Substitutions in a minibinder for a PqqD family protein

The surface this binder covers is a stretch of β-sheet carrying aromatic and aliphatic side chains, with a glutamate in an adjoining loop and an arginine on a neighbouring helix. It belongs to the target, the PqqD family protein of the HPr-rel-A system from Plasticicumulans lactativorans. All structures and binding outcomes here come from computational prediction, and none is measured.

Target sequence: MVATSARGCWRINPTCILHWRHWDEGYVLFDAASGLTHALNVIGAVCLETLAAGSRDEAELAAAVRHELDLGPDELSAGELHLLLARFDELGLAEPVSA

Starting binder, 80 residues: QSKIITKKIEVNGKEMTMIIEPLSPNEAKVYVLDGDKYREMNMFSDNINEIAERIAKKWLRFLRELGYGDFFKRPFKLKQ

Here is the predicted structure of the unmutated complex.
Amino acid sequence: MVATSARGCWRINPTCILHWRHWDEGYVLFDAASGLTHALNVIGAVCLETLAAGSRDEAELAAAVRHELDLGPDELSAGELHLLLARFDELGLAEPVSA
Amino acid sequence: QSKIITKKIEVNGKEMTMIIEPLSPNEAKVYVLDGDKYREMNMFSDNINEIAERIAKKWLRFLRELGYGDFFKRPFKLKQ
Repeated sequence: MVATSARGCWRINPTCILHWRHWDEGYVLFDAASGLTHALNVIGAVCLETLAAGSRDEAELAAAVRHELDLGPDELSAGELHLLLARFDELGLAEPVSA
Repeated sequence: QSKIITKKIEVNGKEMTMIIEPLSPNEAKVYVLDGDKYREMNMFSDNINEIAERIAKKWLRFLRELGYGDFFKRPFKLKQ
């Protein structure tokens, strides 16, 4: 069953008011609610854009990011995605959904 | 261990100081200092030292266009 997946469900932090720019050097995200700015690589940017469209469990999110970016099997492990999400939580950009 | 990098940059005709404070191999805090004021961002990249100045210049223009161009007063640890 997907009980572990349900506990791994994530959403964009609902307090954020996000403004994006995509430049050749990378993606820049400004959160007007916090006043904080983040420059992200493409994996981080697609991850957050995917969550902005709706909450996802980690398996769904990984599949969406890998599909969007045509990633190989060694480019985004489940552990790497979890660490990225935990870092986004520390930064106030994403949060787990209690379920 | 990566070193803190300090360099002069030009933003909108004004000389400012940029500081790169590494946090991990692909993450850093980037500060831009303008007198007793500053801005900061988190930066995730494998090539931070190559792109930080270009991103910082675009970033500061971007914030001004959005109406968030004001700098914060510098905390003690960032004073020159």

At the start, the binder's fourth strand forms backbone hydrogen bonds with target Thr37 and Ala39. Its first helix lies across target Trp23, Glu25 and Phe30, and its third strand reaches target Arg87. Each variant is made by substitutions in the incumbent, the best binder so far, and is compared with it.

1. Do N42H and F44M give the target a stronger predicted partner than the starting design? Yes, a stronger one in the model. Both positions lie on the fourth strand and keep their backbone hydrogen bonds. Binder Phe44 touches target Leu40, Arg87 and Leu91, whereas the slimmer Met44 keeps only Leu40 of these, and binder His42 takes up the contact with Leu91. Sharing the surface between a ring and a flexible chain may fit better, though neither substitution is tested alone here. The variant becomes the incumbent.

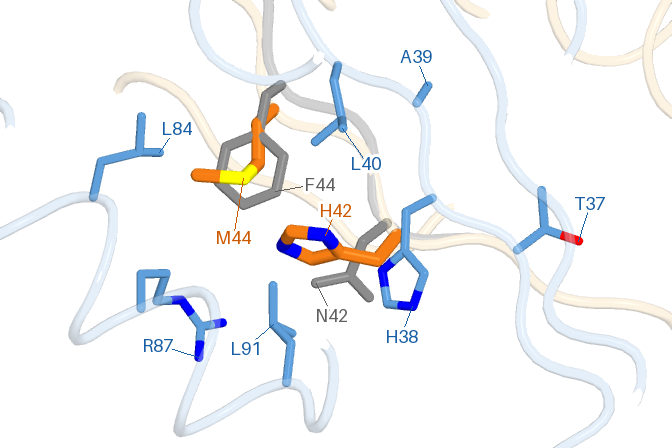
F44M and N42H, with old side chains in gray, new ones in orange and target residues, including Leu40, Arg87 and Leu91, in blue. These views use one predicted model apiece and draw its polar contacts as dashes; some don't hold up in repeat predictions, and the text doesn't count them.

2. Do E27Q, I51S and F62R give better predicted affinity than the incumbent has? No, far poorer predicted affinity. The variant cannot be placed reliably on the target, so only the old contacts offer clues. Binder Glu27 forms a salt bridge with target Arg87, binder Ile51 rests against target Glu25, and binder Phe62 sits among target His19, Arg21, Trp23, Val28 and Phe30. Arginine probably suits that largely aromatic patch poorly, but the other substitutions may also contribute.

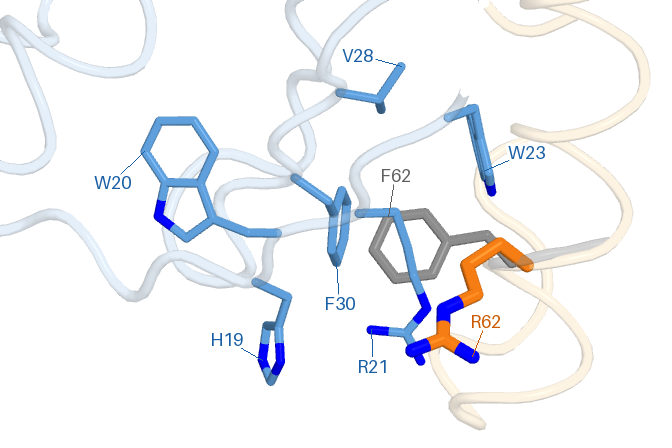
F62R, with the variant overlaid on the earlier design's pose, among target His19, Arg21, Trp23, Val28 and Phe30.

3. What happens to predicted binding with L23F and L63Y? It gets much weaker. Position 23, on the binder's second strand, only grazes target Arg87 with either side chain. On the helix, Tyr63 keeps the leucine's contact with target Phe30 and adds a hydrogen bond to target Thr37, while the fourth strand also gains contacts. These gains leave the result unexplained, although burying a bulkier, more polar side chain could carry a cost.

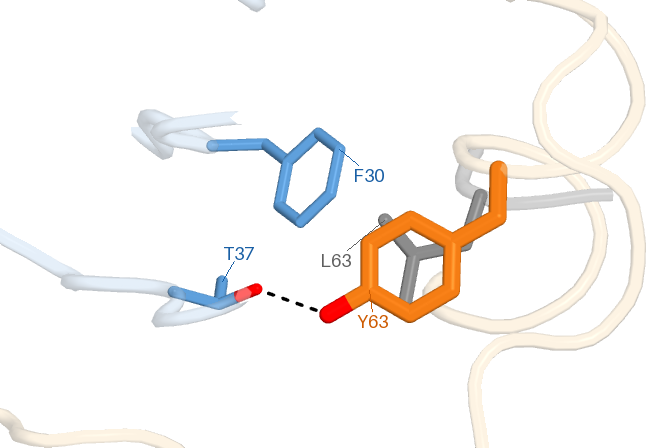
L63Y beside target Phe30 and Thr37.

4. Is the target expected to find a stronger partner with M41I and I51L? No, a weaker one is expected. Binder position 41, on the fourth strand, still meets target Thr37, and helix position 51 still meets target Glu25, against which binder Lys58 now also rests. The contacts show no clear cause, so side-chain shape may matter even among similar hydrophobic residues.

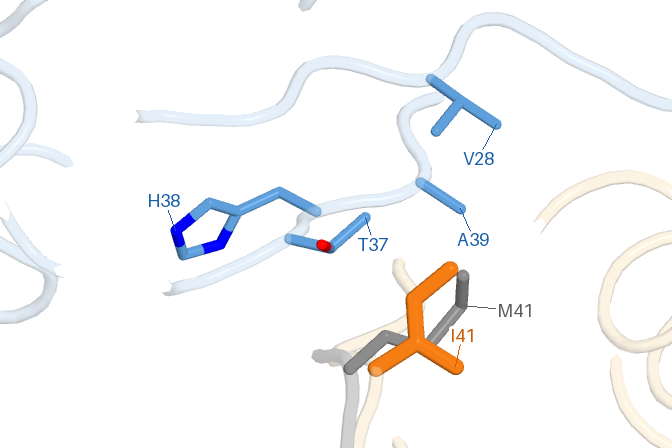
M41I near target Val28, Thr37, His38 and Ala39.

5. Does modelled affinity surpass the incumbent's with E27R and I55L? No, it comes out far poorer. Binder Arg27 remains against target Arg87, but a salt bridge gives way to neighbouring positive charges. On the helix, Leu55 keeps the isoleucine's contact with target Glu25 and adds target Trp23 and Val28. Repulsion is a plausible cause, though the leucine's extra contacts are not necessarily favourable.

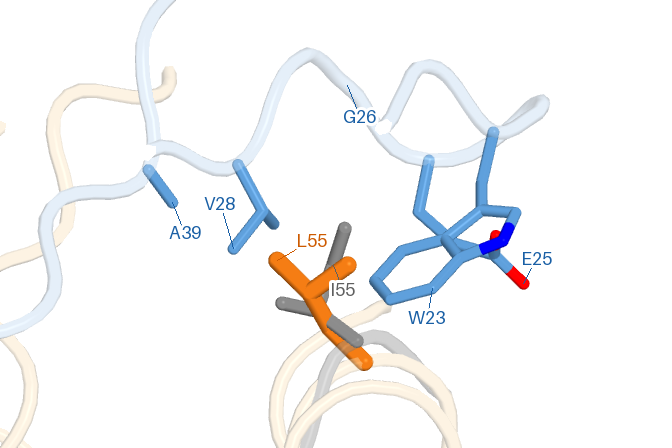
I55L near target Trp23, Glu25 and Val28.

6. How does predicted binding respond to E27I and R39I? It weakens. Binder Ile27 still leans on target Arg87 but cannot pair with its charge. Binder Arg39, on the fourth strand, brushes target Phe30 and Gly35, while Ile39 makes no lasting contact. The missing salt bridge seems the likelier cause, and a new contact between binder Met44 and target Leu84 does not rescue the variant.

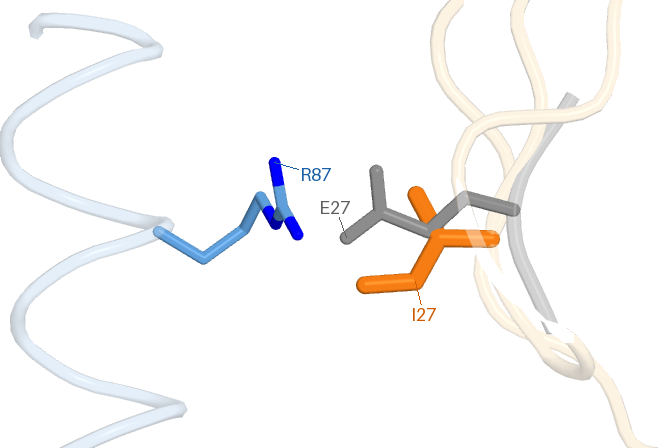
E27I beside target Arg87.

7. Do M41L and M44F make a stronger partner in the model? No, a much weaker one is predicted. Binder Leu41 extends from target Thr37 to His38 and Ala39. The restored Phe44 regains target Arg87 and Leu91 and adds a backbone hydrogen bond to target Asn41, but binder Glu27 no longer lies snugly against Arg87. The ring may disturb that corner, in keeping with the first variant, although the leucine could also be responsible.

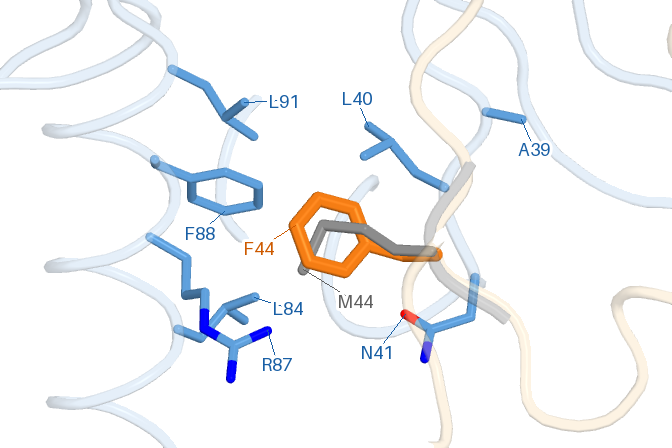
M44F among target Leu40, Asn41, Arg87 and Leu91.

8. Do E40F and K58Y bring better computed affinity? No, computed affinity is far poorer. On the fourth strand, Glu40 only skims target Thr37, and Phe40 does little more, skimming target Leu36 too. On the helix, Lys58 lies along target Trp23 and forms a salt bridge with target Glu25; Tyr58 meets Trp23 and target Arg21 but loses the bridge. Binder Ile51, Arg54 and Ile55 also stop resting against Glu25, which suggests that the lysine helps hold this loop to the helix.

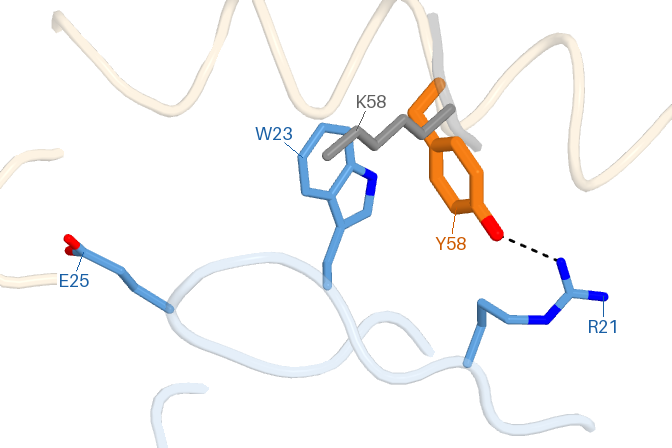
K58Y near target Arg21, Trp23 and Glu25.

9. What becomes of predicted binding if we go with V30I and F62W? It improves. Binder position 30, on the third strand, has no stable contact with the target before or after. Binder Trp62 keeps all the phenylalanine's neighbours and also reaches target Trp20, while binder Trp59 gains target Trp23. The larger ring probably fills the aromatic patch more fully, though an indirect effect of Ile30 is possible. Both substitutions pass into the new incumbent.

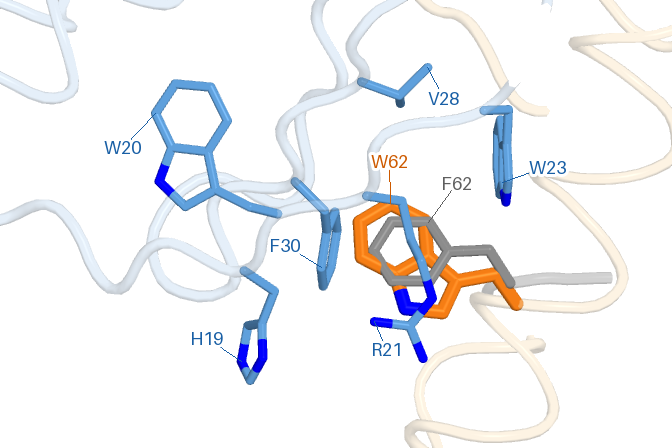
F62W among target His19, Trp20, Arg21, Trp23, Val28 and Phe30.

10. Do M41T, W59V and L63Y offer the target a stronger predicted partner? No, a far weaker one. Binder Thr41 keeps the contact with target Thr37. On the helix, Val59 still touches target Trp23 and Thr37 but lacks the tryptophan's hydrogen bond to the latter. Binder Tyr63, still against target Phe30, makes its own bond to Thr37. Neither this nor new contacts elsewhere appear to offset the smaller side chains, and the tyrosine may itself be a liability.

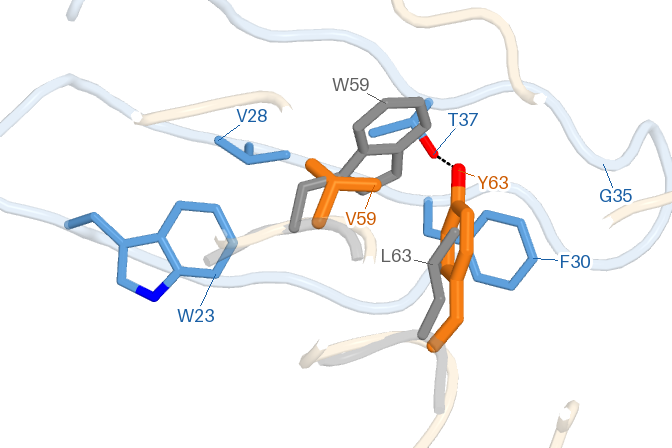
W59V and L63Y near target Trp23, Phe30 and Thr37.

11. Is predicted affinity better with K58L and Y68L? No, it is much poorer. Binder Leu58 preserves the contact with target Trp23 but offers target Glu25 no charge. In the loop after the helix, Tyr68 touches target Phe30 and Ala32, while Leu68 reaches only Phe30. Binder Trp59 also loses Trp23. Hydrophobic contact alone seems insufficient at position 58, although the loop substitution may share the blame.

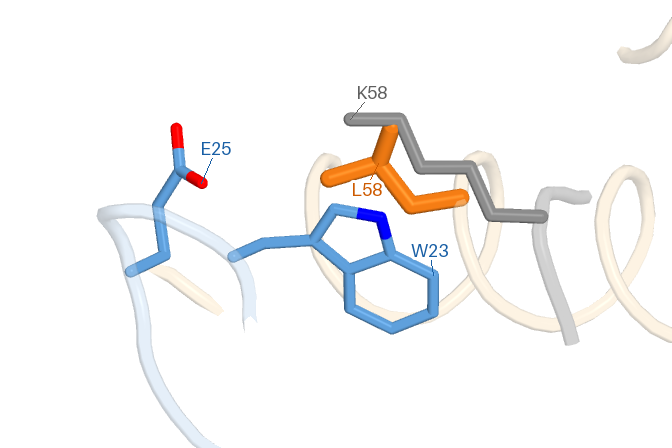
K58L beside target Trp23 and Glu25.

12. What do E27R and I51E do to modelled binding? They weaken it. Binder Arg27 again replaces the salt bridge to target Arg87 with a like charge. Binder Glu51 stays against target Glu25, as the isoleucine does, but sets one acid near another. Both pairings look electrostatically unfavourable, and their effects cannot be separated.

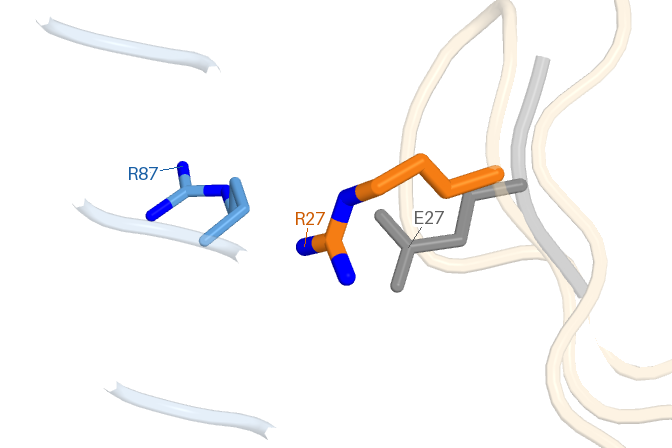
E27R beside target Arg87.

13. Would I55A and K58D give the target a stronger partner, by prediction? No, a far weaker predicted partner. Binder Ala55 touches target Trp23 in place of Glu25, and Asp58 gives up both of those target residues for a salt bridge with target Arg21. Binder Arg54 no longer rests against Glu25, and binder Trp59 and Trp62 lose Trp23. The new charge pair apparently cannot repay this loosening along the helix.

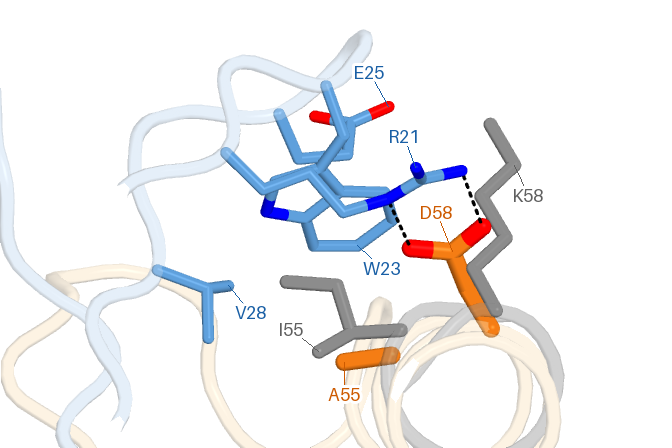
I55A and K58D near target Arg21, Trp23 and Glu25.

14. Do M41Q, I55A and K58E raise expected affinity above the incumbent's? No, expected affinity falls sharply. The model finds no dependable arrangement for the complex, so the new contacts are unknown. In the incumbent, Met41 meets target Thr37, while Ile55 and Lys58 engage target Glu25. Shrinking the isoleucine and reversing the lysine's charge plausibly undo the hold on that acidic loop.

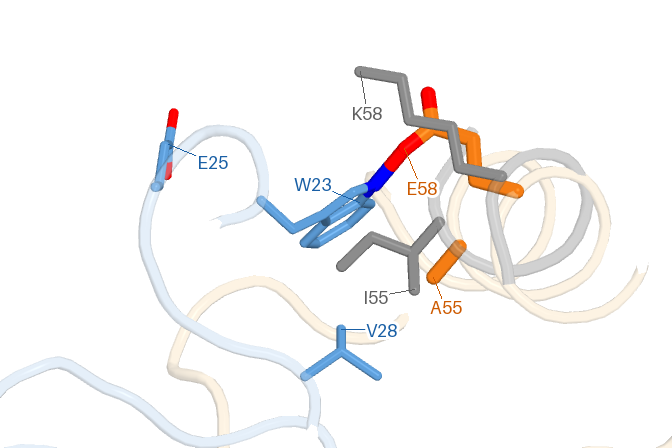
I55A and K58E with target Trp23, Glu25 and Val28.

15. What happens to computed binding with E27V, M44L and L63I? It gets much weaker. Binder Val27 loses the salt bridge and scarcely reaches target Arg87. Binder Leu44 keeps its backbone bonds and target Leu40 but also loses Arg87, which Met44 touches in this incumbent. Binder Ile63 stays against target Phe30. The losses around Arg87 are the most visible explanation, though a β-branched residue may also suit the helix less well.

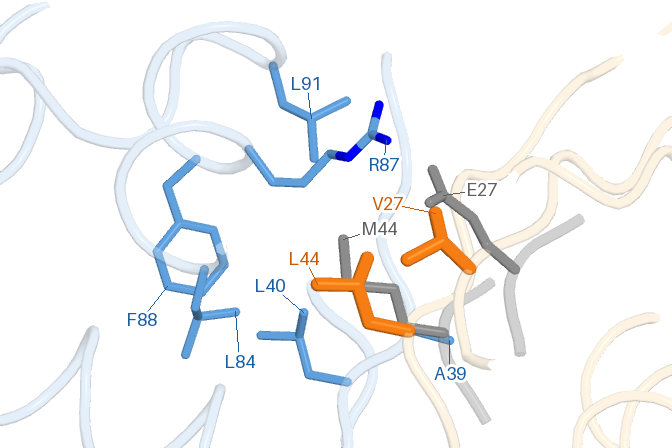
M44L and E27V near target Ala39, Leu40 and Arg87.

16. Do W62F, Y68L and F72K yield a stronger modelled partner? No, a much weaker one. Binder Phe62 gives up target Trp20, binder Leu68 gives up target Ala32, and binder Trp59 loses target Trp23. Further along the binder's loop, Lys72 lacks the phenylalanine's faint contact with target Gly35. The result is consistent with large aromatic side chains helping here, without showing which matters most.

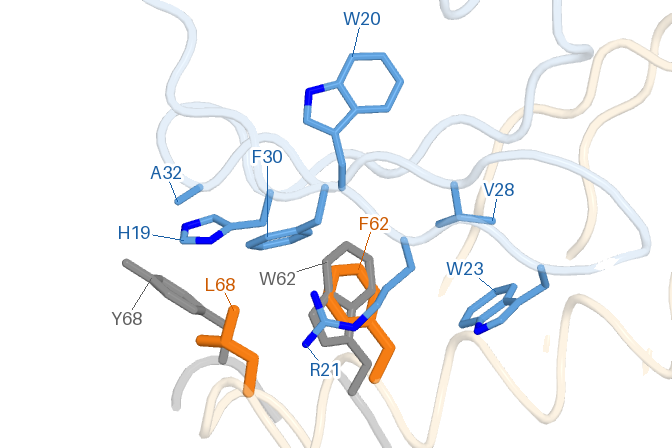
W62F and Y68L near target Trp20, Trp23, Phe30 and Ala32.

17. Do Q1S, K29I and L63M give better predicted affinity than the incumbent has? Yes, better predicted affinity. Binder positions 1, at the chain's start, and 29, on the third strand, make no persistent target contact in either form. Binder Met63 meets target Phe30 as the leucine does. Elsewhere, binder His42 gains contact and a hydrogen bond with target His38, and binder Met41 reaches target Ala39, while binder Met44 loses target Arg87. Flexible methionine may let the interface settle, or isoleucine may steady the binder's sheet, but neither is isolated. The variant becomes the incumbent.

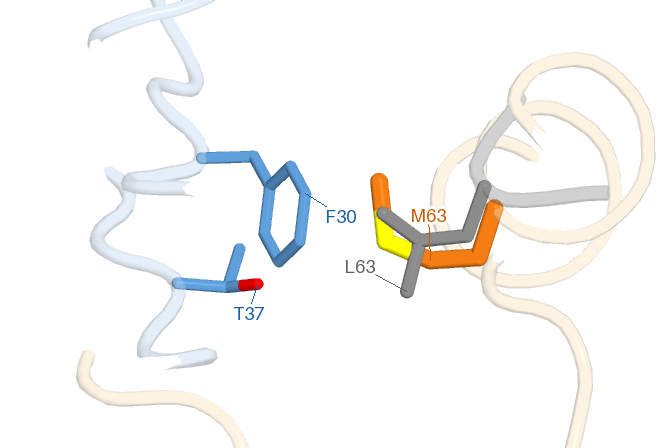
L63M beside target Phe30 and Thr37.

This last variant is the best overall and is predicted to bind far better than the start. It carries Q1S, K29I, V30I, N42H, F44M, F62W and L63M.

Final sequence: SSKIITKKIEVNGKEMTMIIEPLSPNEAIIYVLDGDKYREMHMMSDNINEIAERIAKKWLRWMRELGYGDFFKRPFKLKQ

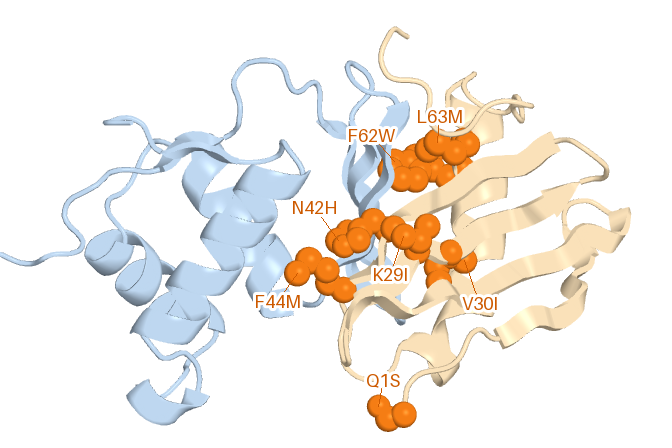
The final complex, with the target in pale blue, the binder in pale orange and side chains that differ from the start as orange spheres.

What does this target want from a binder? Because the substitutions come in groups, preferences at single positions are inferences. The predictions favour a strand at binder positions 41 to 44 whose backbone pairs with target Thr37 and Ala39, with histidine at 42 and flexible methionines at 41 and 44. They also favour complementary charges: binder Glu27 facing target Arg87, and binder Arg54 and Lys58 facing target Glu25, supported by isoleucines at 51 and 55.

Over the aromatic patch around target Trp23 and Phe30, the predictions favour tryptophans at binder positions 59 and 62, methionine or leucine at 63, and tyrosine at 68. They disfavour variants that remove or reverse the charge at 27 or 58, shrink those aromatic side chains, or put tyrosine at 63, even when new contacts appear in return.